The target is the CRISPR-associated endoribonuclease Cas2 from Cyanophyceae.

Target sequence: MLLYIVVYDIPCDKRRKKVSDLLEGYRQRVQYSVFESVLTASKYDELRKRLRKRVKSEEDSLRFYPISHHPPV

Starting nanobody, numbered sequentially like the target: EVQLVESGGGVVQPGGSLRLSCAASGSTISGRILAWYRQAPGKQRELVALITMSGRIVSADSVKGRFTISRVNAKDTVYLQMNSLRPEDTALYYCYMLIVSGGTLSEYWGQGTLVTVSS

Every structure and binding outcome here comes from computation, and nothing has been measured.

Problem: Binder Val58, in CDR2, packs against target Val38. What does V58M do?

Solution: The mutant is predicted to bind much more tightly and becomes the working design. Met58 still meets Val38, while binder Leu47 gains packing and a backbone hydrogen bond with target His69. Binder Ser54 and Leu98 lose their packing on target Gln28 and Ile67, respectively. The longer, flexible side chain may let the nanobody settle into a better position.

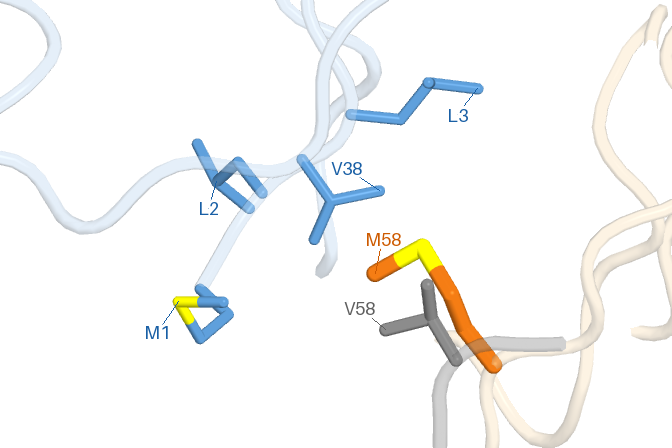
V58M near target Met1, Leu2, Leu3 and Val38, with the old side chain gray, the new one orange and target residues blue. These views use one predicted model apiece and draw its polar contacts as dashes; the text follows the consensus of the predictions, so the two can differ.

Problem: Binder Thr104, in CDR3, has no steady contact with the target. Does T104I matter?

Solution: The modelled interface improves, and the mutation joins the working design. Ile104 makes no lasting target contact either, so the contacts do not explain the gain.

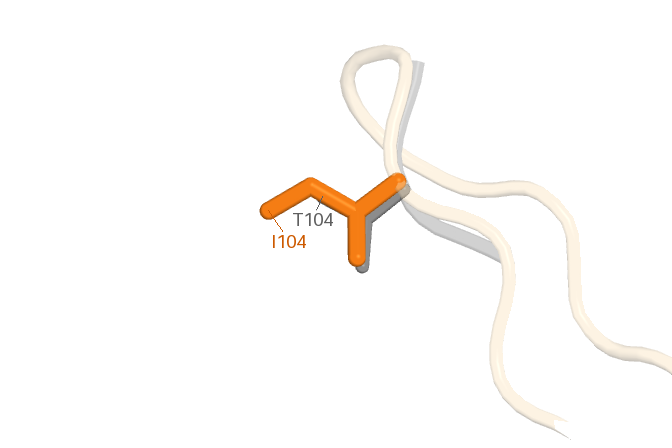
T104I, with no target residue close enough to be drawn.

Problem: Binder Leu50, in CDR2, rests on target Leu3. How does L50F fare?

Solution: It is computed to be strongly unfavorable. Phe50 still touches Leu3, but the binder's framework shifts its contacts: Tyr37 loses its packing on target Pro71, and Arg45 and Leu47 lose hydrogen bonds to target His70 and His69, although Arg45 picks up target Pro72. The ring is probably too bulky for this spot.

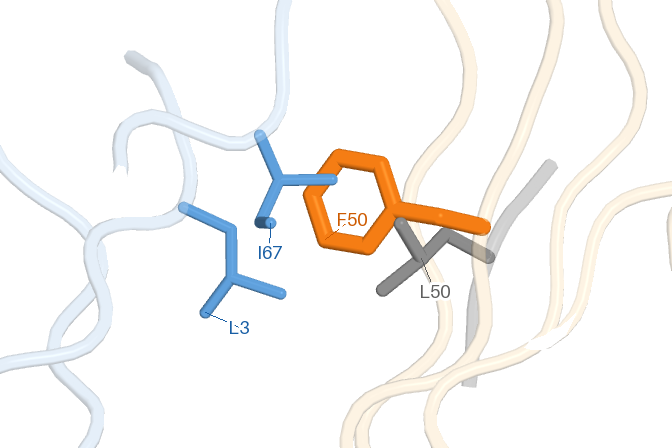
L50F beside target Leu3 and Ile67.

Problem: Binder Met58 lies against target Val38. What follows from M58Q?

Solution: A much weaker binder is expected. Gln58 keeps the Val38 contact and binder Ser54 regains target Gln28, but binder Arg56 now sits near the like charge of target Arg27. Glutamine is close to methionine in length, so its polar amide is probably the poor match for this hydrophobic site.

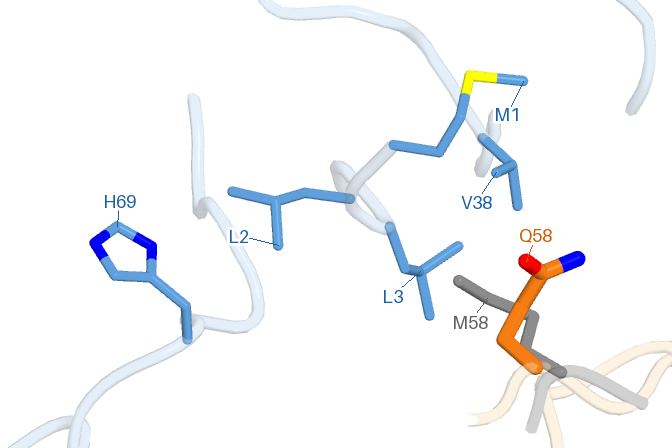
M58Q among target Met1, Leu2, Leu3, Val38 and His69.

Problem: Binder Met53, in CDR2, packs on target Val30, Gln31 and Glu36, and its backbone hydrogen-bonds to Glu36. What is the effect of M53K?

Solution: The modelled interface deteriorates sharply, and the nanobody can no longer be placed with confidence. There are thus no new contacts to read. A charge next to Val30 may cost more than any attraction to Glu36 repays.

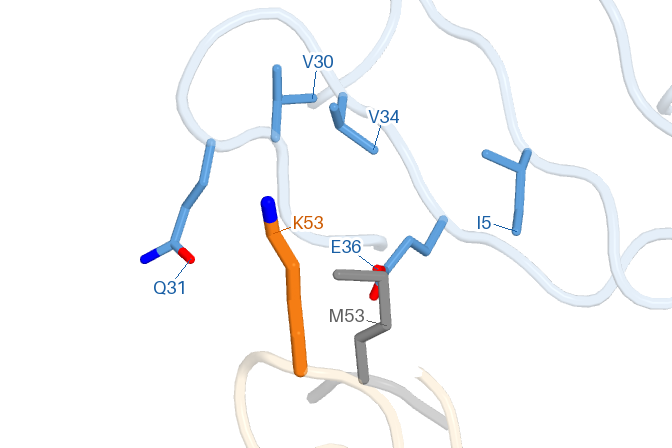
M53K with target Ile5, Val30, Gln31, Val34 and Glu36.

Problem: Binder Arg56, in CDR2, packs against target Val38. How does R56Q change things?

Solution: The mutant is predicted to bind far more weakly. Gln56 only grazes Val38, and binder Arg45 loses its hydrogen bond to target His70, though binder Met58 reaches target Leu2. Arginine's long hydrocarbon stem seems to supply packing that outweighs any repulsion from target Arg27.

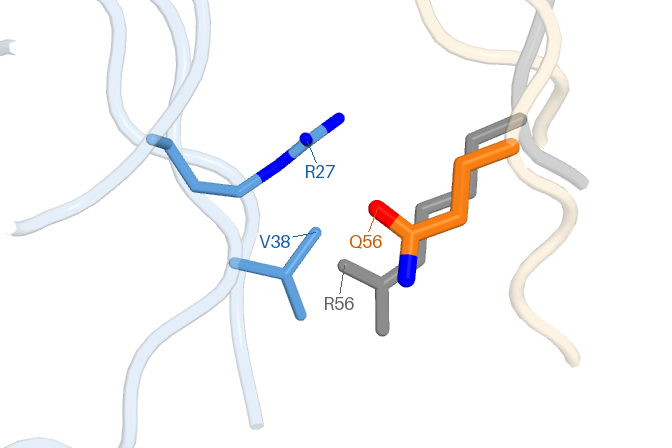
R56Q near target Arg27 and Val38.

Problem: Binder Leu50 touches target Leu3, while binder Val100, in CDR3, packs on target Val34 and hydrogen-bonds through its backbone to Gln31. What happens with L50R and V100S together?

Solution: The pair is computed to be highly unfavorable, leaving no reliable binding arrangement. Each mutation puts a charged or polar group where hydrophobic side chains met, a plausible cause, but their shares of the loss cannot be separated.

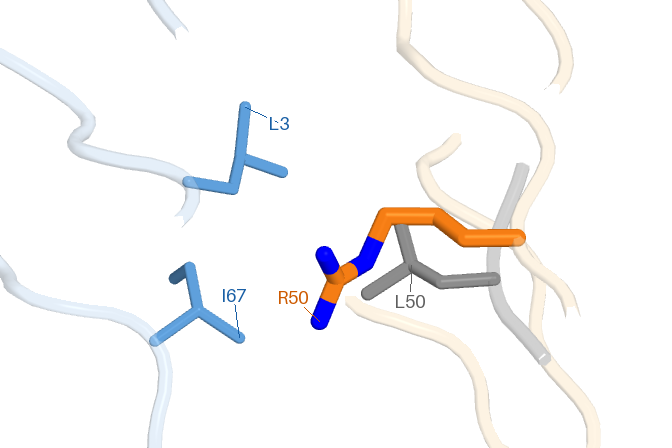
L50R, one mutation of the pair, beside target Leu3 and Ile67.

Problem: Binder Ser54, in CDR2, hydrogen-bonds to target Glu36 through side chain and backbone. What comes of S54N?

Solution: This mutant is expected to be a far weaker binder. Asn54 keeps the backbone bond, but its side chain bonds to target Gln28 instead, and binder Met58 gains contact with target Leu2. A neutral partner apparently makes a poor substitute for the glutamate's charged carboxylate.

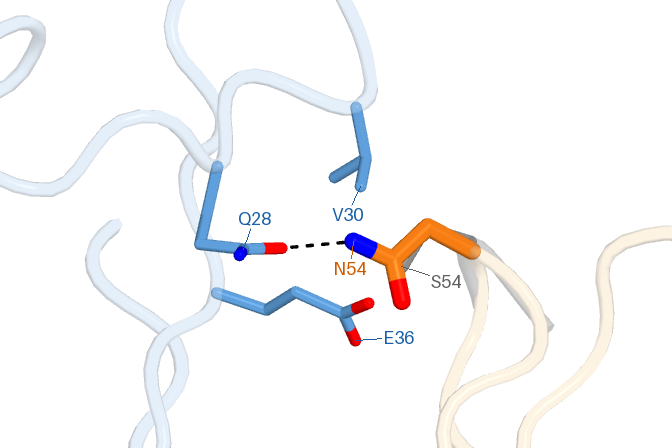
S54N with target Gln28, Val30 and Glu36.

Problem: Binder Met58 contacts target Val38. How does M58L compare?

Solution: The modelled interface deteriorates greatly. Leu58 still packs on Val38, so the contacts offer no explanation. Since valine, glutamine and leucine all trail methionine, the site may need a side chain that is both nonpolar and unbranched.

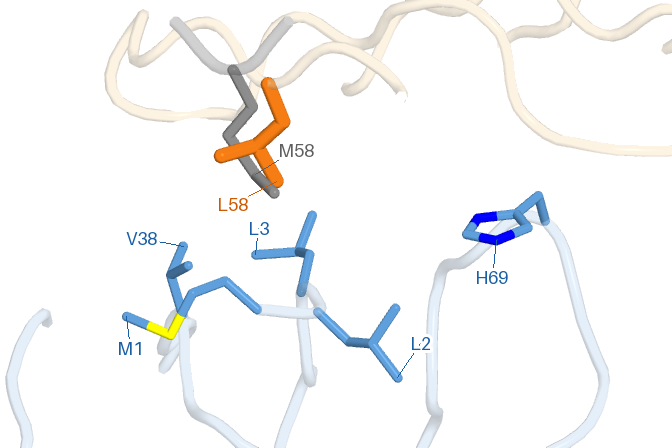
M58L among target Met1, Leu2, Leu3, Val38 and His69.

Problem: Binder Thr52, in CDR2, packs on target Leu3 and hydrogen-bonds to Glu36. What does T52I bring?

Solution: Much weaker binding is predicted, and the complex has no dependable model. Isoleucine keeps threonine's branching but is larger and lacks the hydroxyl, which probably deprives Glu36 of a partner.

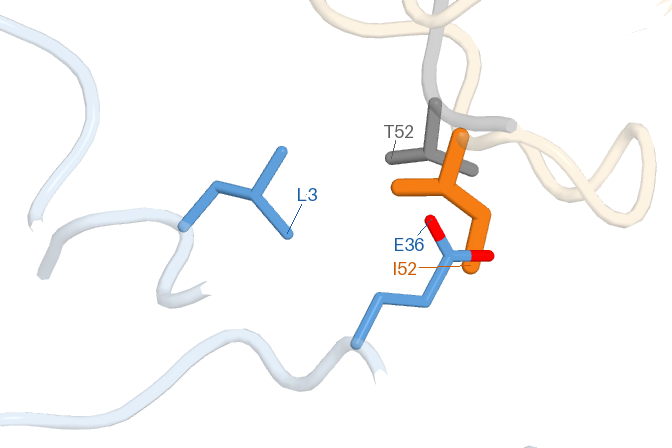
T52I beside target Leu3 and Glu36.

Problem: In CDR3, binder Ser101 brushes target Gln31, and the backbone of binder Gly103 hydrogen-bonds to target Arg63. What is the result of S101K with G103L?

Solution: The mutant is expected to be a stronger binder, and both mutations enter the working design. Lys101 hardly touches Gln31, whereas Leu103 keeps the backbone bond and packs on target Val7, Asp9, Ser61 and Arg63. Binder Gly102 gains a backbone hydrogen bond to Gln31, as binder Met53 loses its packing there. Leucine covering this strand surface is a plausible reason, but neither mutation is tested alone.

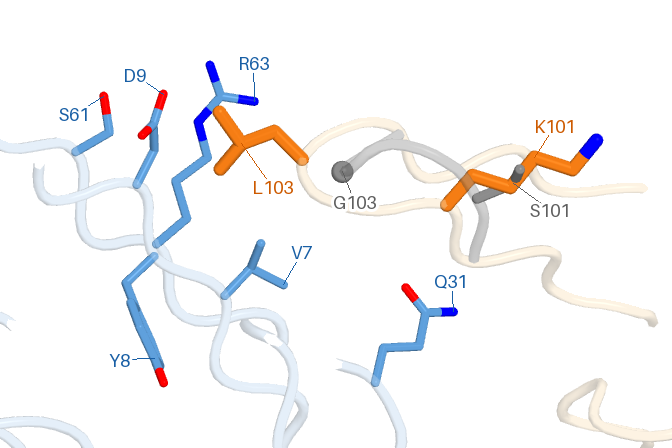
G103L and S101K with target Val7, Asp9, Gln31, Ser61 and Arg63.

Problem: Binder Thr52 packs on target Leu3 and bonds to Glu36. What does T52F do?

Solution: The mutation is computed to be very unfavorable, and the nanobody's placement becomes uncertain. Like isoleucine, phenylalanine adds bulk and cannot hydrogen-bond to the glutamate, suggesting that this position needs a small polar residue.

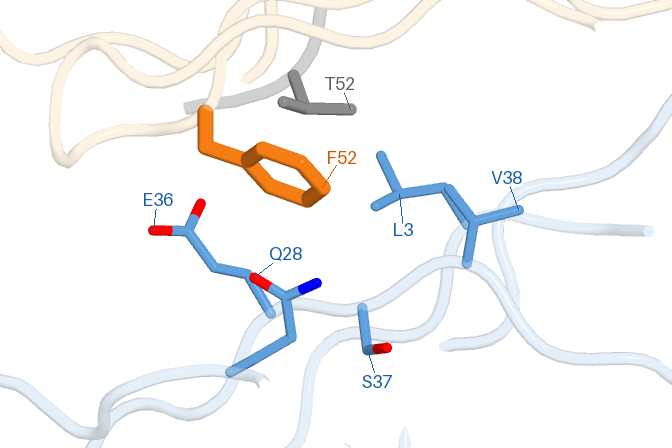
T52F near target Leu3, Gln28, Glu36 and Val38.

Problem: Binder Ile33, in CDR1, packs on target Leu3 and Ile5, while binder Ile57, in CDR2, has no steady target contact. How do I33V and I57L fare together?

Solution: Predicted binding stays about the same, and neither mutation is kept. Val33 retains Leu3 but not Ile5, Leu57 makes no lasting contact, and binder Arg45 loses target Val73. These lost contacts may be minor, or the mutations may offset each other.

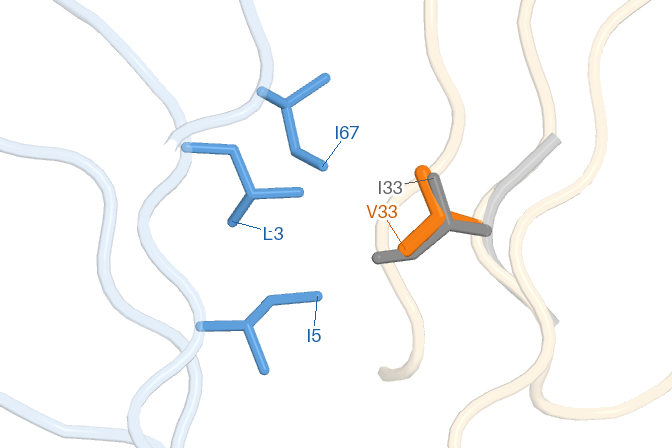
I33V, one mutation of the pair, with target Leu3, Ile5 and Ile67.

Problem: Binder Met53 now packs on target Val30, with its backbone bonded to Glu36. What follows from M53V?

Solution: The mutant is predicted to bind much more weakly. Val53 keeps these contacts, yet binder Gly102 loses its hydrogen bond to target Gln31 and binder Arg45 leaves target Val73. Taken with the lysine result, this suggests that position 53 needs length as well as nonpolar character.

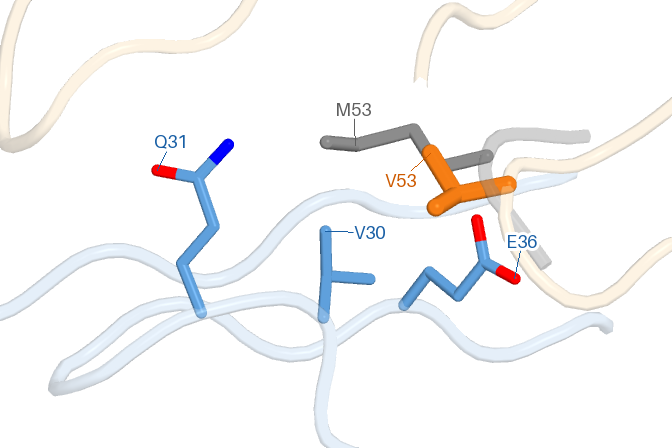
M53V beside target Val30, Gln31 and Glu36.

Problem: Binder Ile33 touches target Leu3 and Ile5. What does I33V do alone?

Solution: The modelled interface is about as good as before, and the working design keeps isoleucine. Val33 again holds only Leu3, so the Ile5 contact appears dispensable. The comparison also suggests that I57L had little effect.

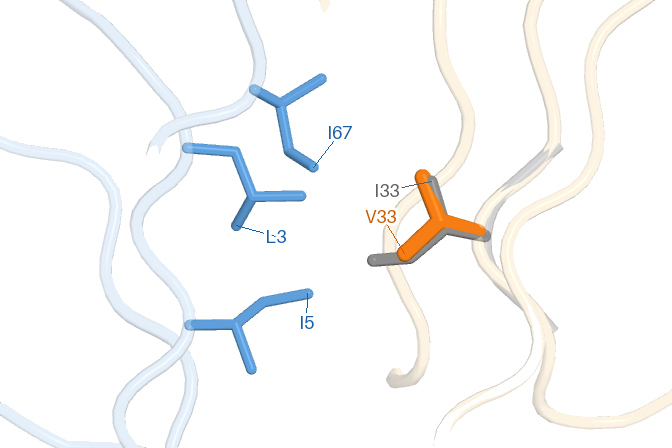
I33V with target Leu3, Ile5 and Ile67.

Problem: Binder Ser30, in CDR1, makes no steady target contact. What is the effect of S30R?

Solution: It is computed to be roughly neutral and is not carried forward. Arg30 finds no stable partner on the target, which probably explains the indifference, and binder Arg45 loses target Val73 at little apparent cost.

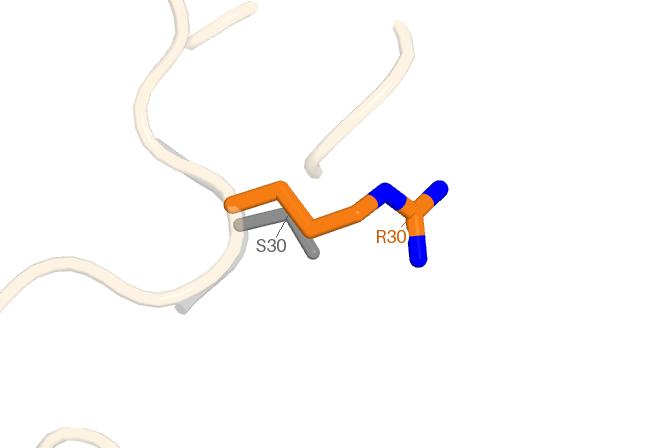
S30R, with no target residue near enough to be drawn.

The best design overall carries V58M, S101K, G103L and T104I. It has a confidently modelled interface and is predicted to bind far more tightly than the starting nanobody.

Final sequence: EVQLVESGGGVVQPGGSLRLSCAASGSTISGRILAWYRQAPGKQRELVALITMSGRIMSADSVKGRFTISRVNAKDTVYLQMNSLRPEDTALYYCYMLIVKGLILSEYWGQGTLVTVSS

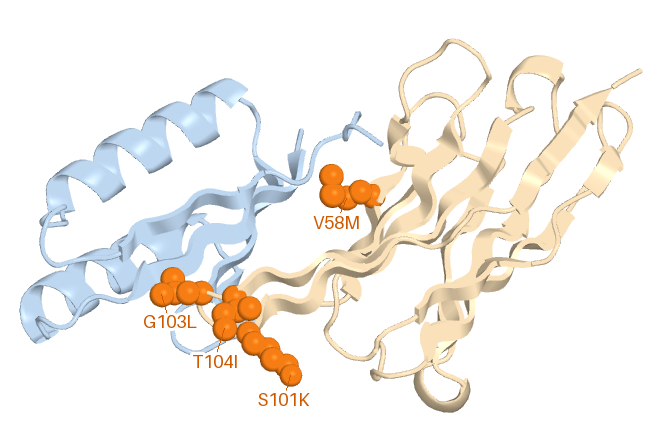
The final complex, with the target pale blue, the binder pale orange and the side chains that differ from the start as orange spheres.

Against this target, the predictions favor a closely fitted CDR2. Small hydroxyl-bearing residues, Thr52 and Ser54, hydrogen-bond to target Glu36. Long, flexible, nonpolar methionines at binder positions 53 and 58 cover target Val30 and Val38, with binder Arg56 also leaning on Val38. Binder Leu50 suits target Leu3, and either isoleucine or valine serves beside it at position 33.

In CDR3, the favored design sets Leu103 on the target patch around Val7 and Arg63, accompanied by Lys101 and Ile104, whose roles are unexplained. Binder Val100 packs on target Val34, and the loop's backbone bonds to target Gln31 and Arg63. Binder Leu98, Leu105 and Glu107 meet target Tyr65, while framework Tyr37, Arg45, Leu47 and Trp109 hold the target loop from Ser68 to Val73, though none of these is tested by mutation.

The predictions disfavor an aromatic ring at binder position 50, larger hydrophobic residues at 52, asparagine at 54, glutamine at 56, and branched, polar or charged replacements for the methionines. Pairing arginine at 50 with serine at 100 is also disfavored. At these sites, touching the same target residue is often not enough, and the side chain's shape and polarity appear to matter too.